# Nanobody design against a WYL domain-containing protein

The target was a WYL domain-containing protein from *Priestia koreensis*.

Target sequence: MKKILQRALESDASVEIIYMDGNGTITQRTIIIHDIHPTYIKALCLMRNQTRVFSISNILAASMTKAKRKLA

Starting nanobody, numbered sequentially along its chain: QVQLVESGGGVVQPGRSLRLSCAASGSISSIYDIGWYRQAPGKQRELVASIRIPTGQLNYADSVKGRFTISRDNSKNTMYLQMNSLKPEDTAVYYCYAPRVEYDGGYYDYVGDYWGQGTQVTVSS

Here is the predicted structure of the unmutated complex.
Amino acid sequence: MKKILQRALESDASVEIIYMDGNGTITQRTIIIHDIHPTYIKALCLMRNQTRVFSISNILAASMTKAKRKLA
Amino acid sequence: QVQLVESGGGVVQPGRSLRLSCAASGSISSIYDIGWYRQAPGKQRELVASIRIPTGQLNYADSVKGRFTISRDNSKNTMYLQMNSLKPEDTAVYYCYAPRVEYDGGYYDYVGDYWGQGTQVTVSS
């Protein structure tokens, strides 16, 4: 898990996560990671355009999105 | 607003113990984690131990597992770090830290950070 999150942070790539929220609901979000902490991440949630904290233990799956080039 | 104040640092010999305190003034319902980071001279700040406020789950850095214990006294709005079997490599400024959040429908919106001023711990013979 942390390896894919770290690669996404370093490449400024978006990540699609399957996440269990605080109500126990399984959700899918596309995020851009800003910081990785030992037990949580700070990431921009693209759906809401809002920086959020995500517990790493609640990230059930993660996949870097393809074909998105970072524009200058 | 929440203000974090550390205390309990000092100079001790290797093998001895210290207990750090972090007192929070204000409401802690807007905090996601509360914990301790440390920074030695010339090094990056590193996590030592933390409590996830919504769940009570504890986390420790591998370098301190079995020696340090984090705990919380809700009646005093205070977090503690019991540091046993101290080593010279534990020498650092210890900071209390809490990310600020707002709960929104199962998610925690990040709004900033609280940091304490730091307390020096020196382990030297």

All structures and binding outcomes here were predicted by computer, not measured.

## Round 1: D109W/D113Q

The CDR3 edits D109W/D113Q were predicted to be highly damaging. In the incumbent, D109 lay against target Q50 and formed a salt bridge with target R52, while D113 paired with target K42. The variant could not be placed reliably. Removing acids from a basic surface was a plausible cause, though neither edit was isolated.

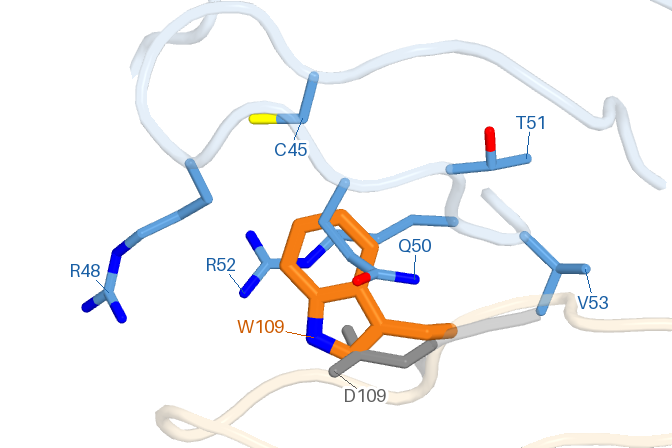
D109W laid onto the earlier pose near target Q50 and R52, with the old side chain gray, the new one orange and target residues blue. Dashes in these pictures mark polar contacts in a single prediction; some don't hold up in repeat predictions, and the text doesn't count them.

## Round 2: Y32S

Y32S, in CDR1, underperformed heavily in silico. The tyrosine had rested on target Y40 and V53 and hydrogen-bonded to the backbone of target S55. No dependable complex emerged with serine, which was probably too small to cover that surface.

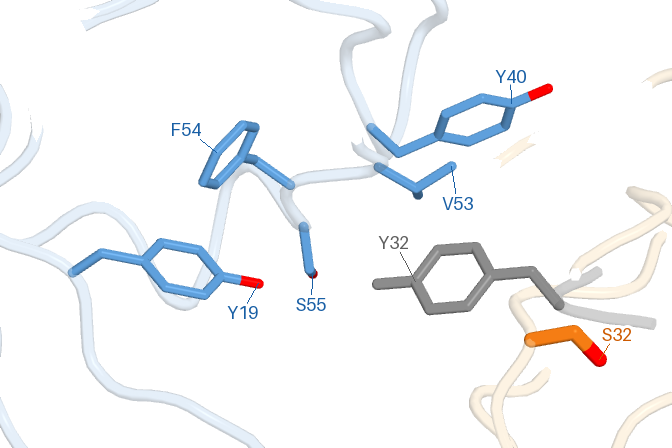
Y32S with target Y40, V53 and S55.

## Round 3: V101P

The CDR3 edit V101P was predicted to be severely damaging. Valine had made a nonpolar contact with target V53, whereas the variant had no well-defined binding mode. Proline restricts the backbone and lacks an amide hydrogen, so it may have distorted the loop.

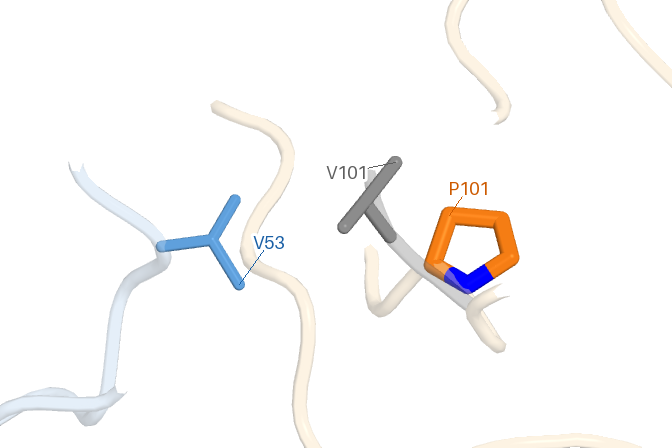
V101P laid onto the earlier pose beside target V53.

## Round 4: D33S/Y108F/D109E

D33S/Y108F/D109E underperformed the incumbent by a wide margin in silico. In CDR1, D33 had hydrogen-bonded to target T39 and touched target Y40. In CDR3, Y108 had packed and paired backbones with target V53, and D109 had bridged to target R52. Although the CDR3 edits were conservative, the variant's placement was uncertain, and no single edit could be blamed.

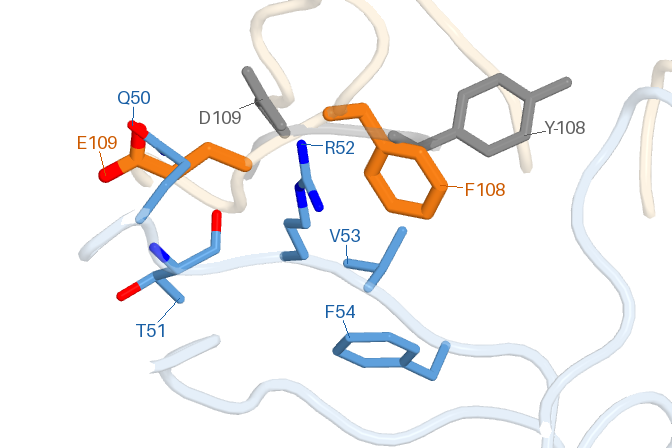
Y108F and D109E laid onto the earlier pose near target Q50, R52 and V53.

## Round 5: Y108V

Y108V was predicted to be damaging. Valine kept both the backbone hydrogen bond and the packing with target V53, and binder Y110 gained a backbone bond to target Q50. However, binder V101 left target V53, and binder Y103 and Y110 lost hydrogen bonds to target N23 and K42, respectively. The larger side chain may have helped position the rest of CDR3.

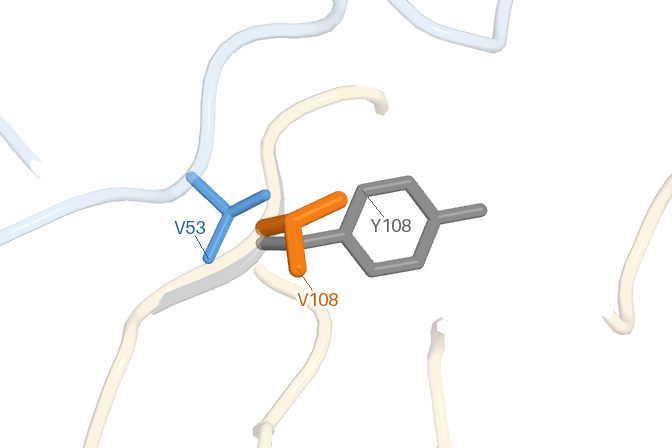
Y108V beside target V53.

## Round 6: G106D/D109E

In silico, the CDR3 pair G106D/D109E underperformed badly. G106 had shared a backbone hydrogen bond with target G22, and D109 a salt bridge with target R52. The variant gave no trustworthy pose. A side chain at 106 may have disturbed the close backbone approach, or the longer acid at 109 may have fitted poorly.

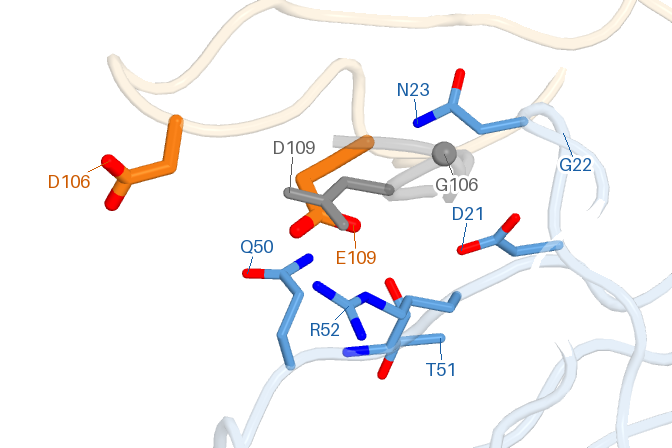
G106D and D109E laid onto the earlier pose near target D21, G22, Q50 and R52.

## Round 7: Y103R/G106N

Y103R/G106N was predicted to be very damaging. Both CDR3 positions had engaged one target loop, Y103 by a hydrogen bond to N23 and G106 through the backbone of G22. New contacts could not be assigned with confidence. Glycine was again replaced, but the arginine could also have contributed.

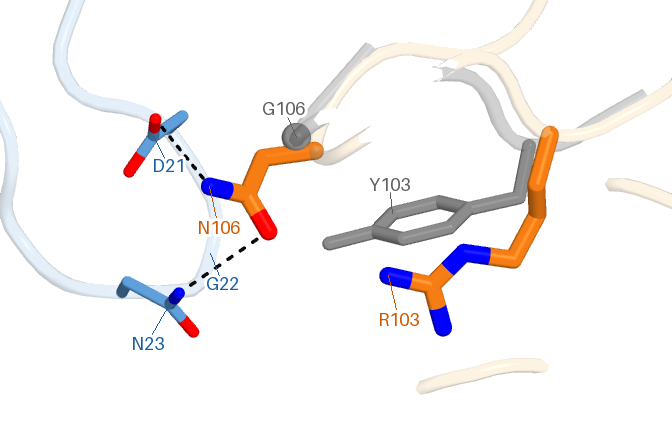
Y103R and G106N with target D21, G22 and N23.

## Round 8: I31L

I31L, in CDR1, outperformed the starting design in silico and became the incumbent. Neither isoleucine nor leucine touched the target consistently, and binder Y107 lost its hydrogen bond to target R29. The contacts did not explain the gain.

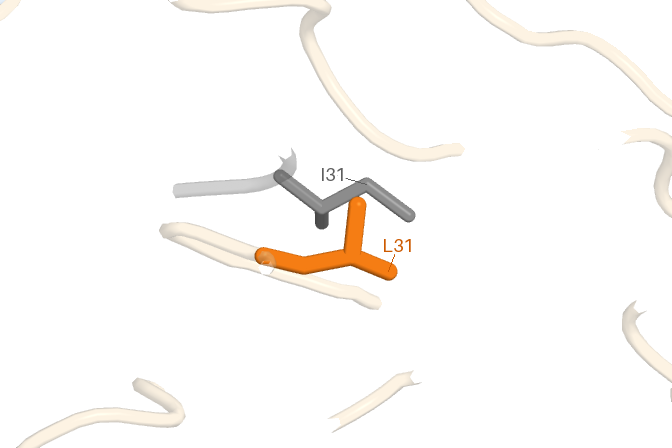
I31L, with no target residue close enough to be drawn.

## Round 9: Y97I/G106I

The CDR3 edits Y97I/G106I were predicted to be strongly damaging. In the new incumbent, Y97 hydrogen-bonded to target K42, and G106 still met the backbone of target G22. The variant found no reliable placement. Isoleucine lacked the hydroxyl at 97 and added branched bulk at 106, and either could have mattered.

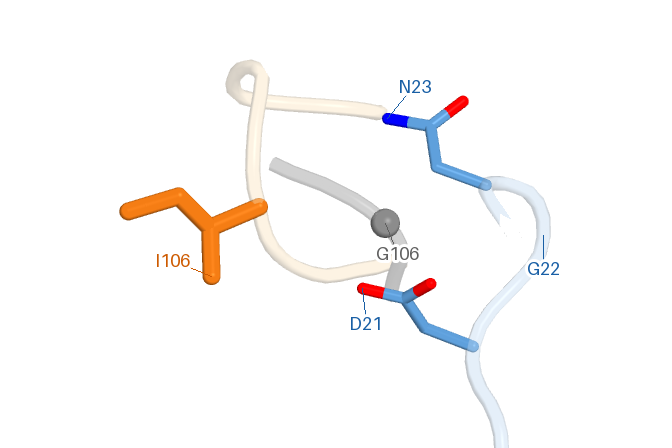
G106I with target D21, G22 and N23.

## Round 10: G106T

G106T alone underperformed sharply in silico. The backbone bond to target G22 gave way to an ill-defined complex, showing that an edit here was sufficient for a large predicted loss. Together with the aspartate, asparagine and isoleucine variants, this suggested a need for glycine's small size or unusual backbone freedom.

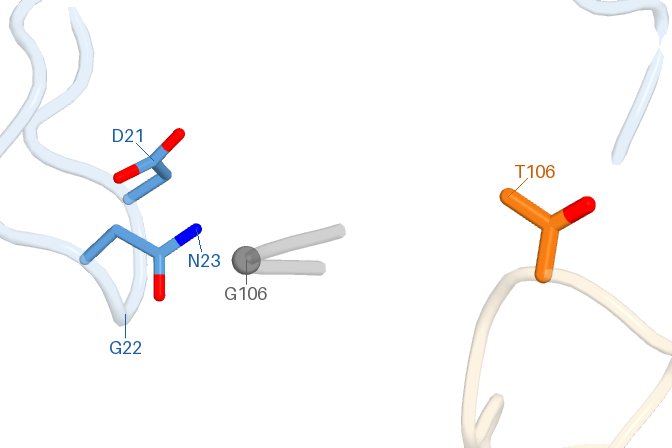
G106T laid onto the earlier pose near target D21, G22 and N23.

## Round 11: Y32R/G106T/Y110N

Y32R/G106T/Y110N was predicted to be highly damaging. Besides the glycine, it removed the Y32 ring from target Y40 and V53 and replaced CDR3 residue Y110, which had lain across target K42, T51, R52 and V53 and paired backbones with T51. No credible pose resulted. Because G106T was already damaging alone, little could be inferred about the other edits.

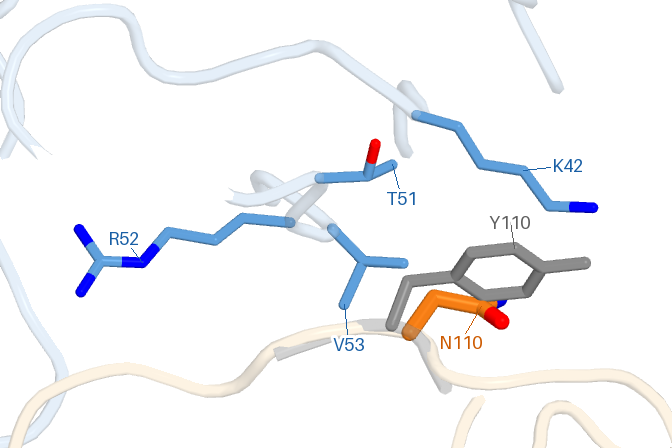
Y110N laid onto the earlier pose near target K42, T51, R52 and V53.

## Round 12: D109R

D109R underperformed the incumbent greatly in silico. Arginine still touched target Q50, but the salt bridge to target R52 disappeared, as did those from binder D104 to target R48 and R52. A positive charge probably suited this basic patch poorly. The earlier glutamate variants had kept the negative charge, but their accompanying edits prevented a judgment on whether any acid would serve.

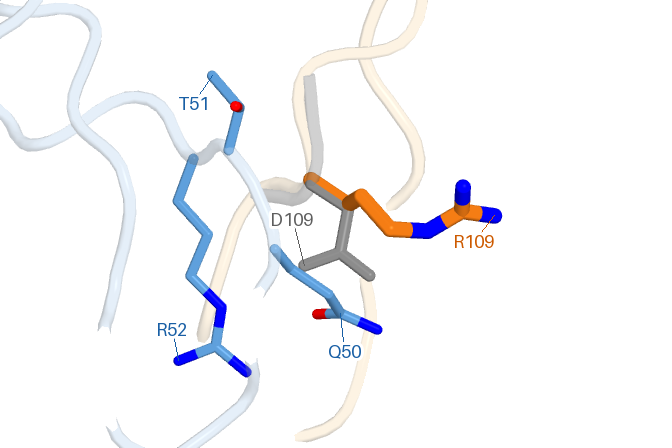
D109R with target Q50, T51 and R52.

## Round 13: Y107E

Y107E, in CDR3, was predicted to be severely damaging. The tyrosine had nestled among target Y19, D21, T27, R29, R52 and F54, hydrogen-bonding to T27. Glutamate formed salt bridges with both arginines, but packed only against R52 and sat near the like-charged D21. Binder Y103 also lost its bond to target N23. The new ion pairs apparently could not replace the ring's broad contact.

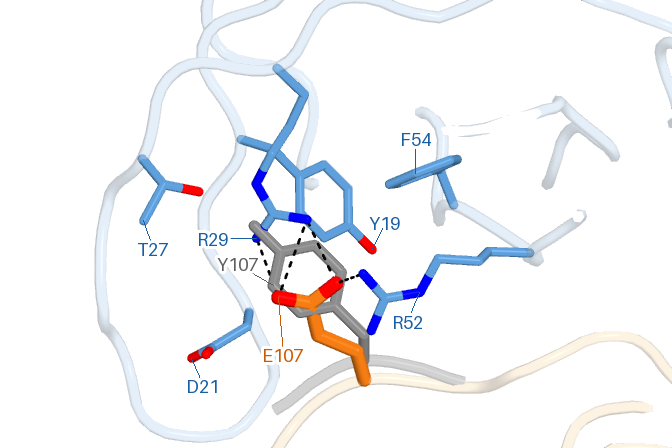
Y107E among target Y19, D21, T27, R29, R52 and F54.

## Round 14: Y32F/Y107L

Y32F/Y107L fell far short of the incumbent in silico. Phenylalanine lacked the hydroxyl with which Y32 had reached the backbone of target S55, and leucine removed the flat ring from the site around target Y19 and F54. The complex was too uncertain to interpret. Hydrophobicity alone may have been insufficient at 107, although the edits were not separated.

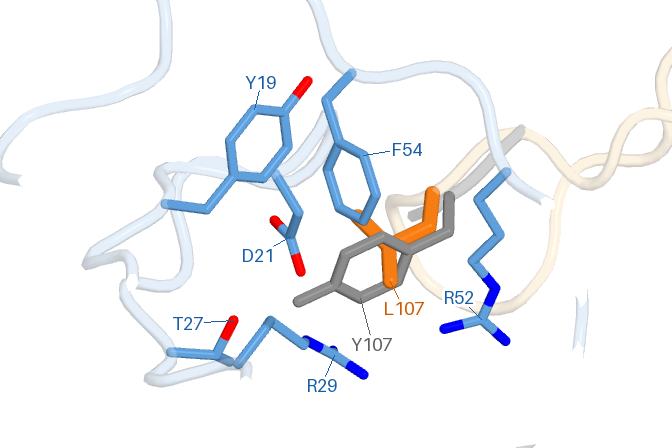
Y107L among target Y19, D21, T27, R29, R52 and F54.

## Round 15: P99L/Y107F

The CDR3 pair P99L/Y107F was predicted to be advantageous and was carried forward with I31L. Leucine kept proline's contact with target Y40 and also reached target V53. Phenylalanine preserved the packing at 107 while giving up the hydrogen bond to target T27, suggesting that the ring mattered more than the hydroxyl.

Binder Y32 lost its contact with target Y40 and its bond to target S55, and framework Y37 lost its bond to target H37. Added nonpolar contact may have outweighed these losses, but neither edit could be credited alone.

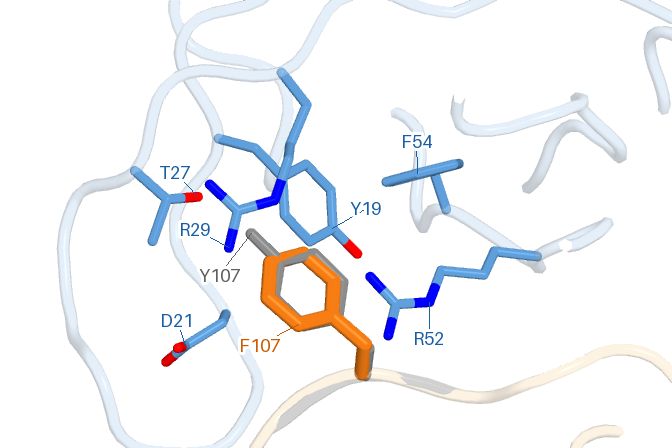
Y107F among target Y19, D21, T27, R29, R52 and F54.

## Round 16: R52I/Y97W/D104S

R52I/Y97W/D104S outperformed the incumbent in silico and replaced it. In CDR2, binder R52 had hydrogen-bonded to target T39 and S55, whereas isoleucine leaned on target Y40. In CDR3, W97 exchanged the tyrosine's hydrogen bond, by then to target Y40, for packing on target H37. S104 gave up the salt bridge to target R52 and made no persistent contact.

Binder Y32 returned to target Y40, binder D33 hydrogen-bonded to that residue, and binder N59 settled against target P38. Binder L99 and Y110 left target V53, and binder Y103 released target N23. Nonpolar packing around target H37 to Y40 may have driven the gain, though the individual contributions were unresolved.

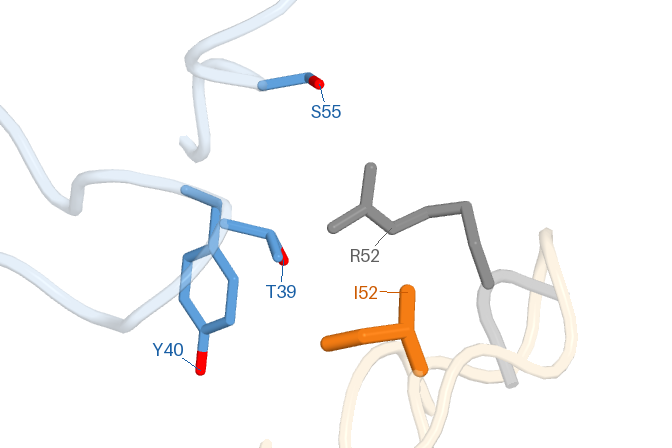
Binder R52I with target T39, Y40 and S55.

## Round 17: N59D

N59D, in CDR2, was predicted to be tolerated, with essentially no change, so the incumbent was retained. Aspartate rested on target P38 as asparagine had. Their similar shapes probably served this uncharged contact equally well.

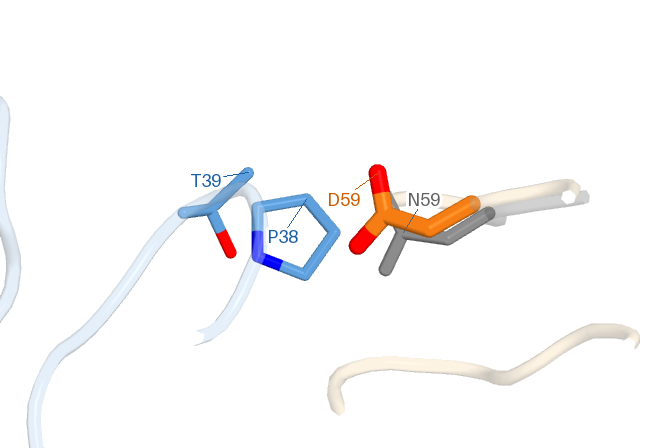
N59D with target P38 and T39.

## Final design and target preferences

The best design, from round 16, carried I31L/R52I/Y97W/P99L/D104S/Y107F. It far outperformed the starting nanobody in silico, and its interface was predicted with confidence.

Final sequence: QVQLVESGGGVVQPGRSLRLSCAASGSISSLYDIGWYRQAPGKQRELVASIIIPTGQLNYADSVKGRFTISRDNSKNTMYLQMNSLKPEDTAVYYCWALRVEYSGGFYDYVGDYWGQGTQVTVSS

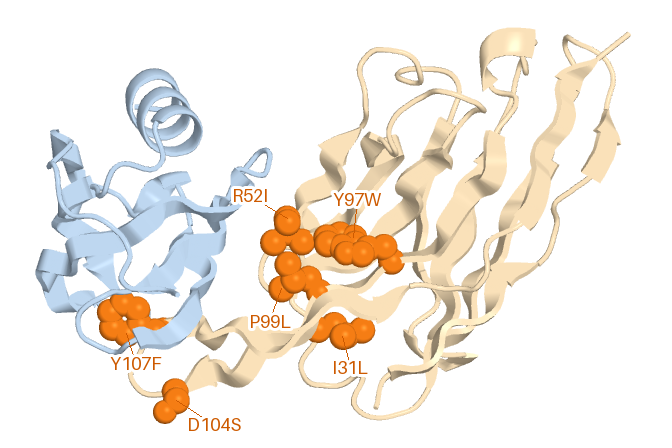
The final complex, with the target pale blue, the binder pale orange and side chains that differ from the start as orange spheres.

The predictions favored a CDR3 anchored by backbone hydrogen bonds from binder G106, Y108 and Y110 to target G22, V53 and T51, respectively. They favored glycine at 106, tyrosine over valine at 108, and an aromatic ring at 107 among target Y19, D21, R29, R52 and F54. Binder D109 and D113 complemented target R52 and K42, although only position 109 was tested alone.

The preferred model also covered target Y40 and V53 with aromatic and aliphatic side chains from binder Y32, I52, L99 and V101, with binder D33 hydrogen-bonding to Y40. Binder W97 packed against target H37, and binder L47 and N59 against target P38, with aspartate equally acceptable at 59. Leucine was favored at binder position 31 for reasons the contacts did not reveal.

The predictions argued against serine at binder position 32, proline at 101, replacing glycine at 106, an acid at 107 and a positive charge at 109. Several side-chain hydrogen bonds and the binder D104 salt bridge appeared dispensable in designs that kept the backbone pairing and broad packing.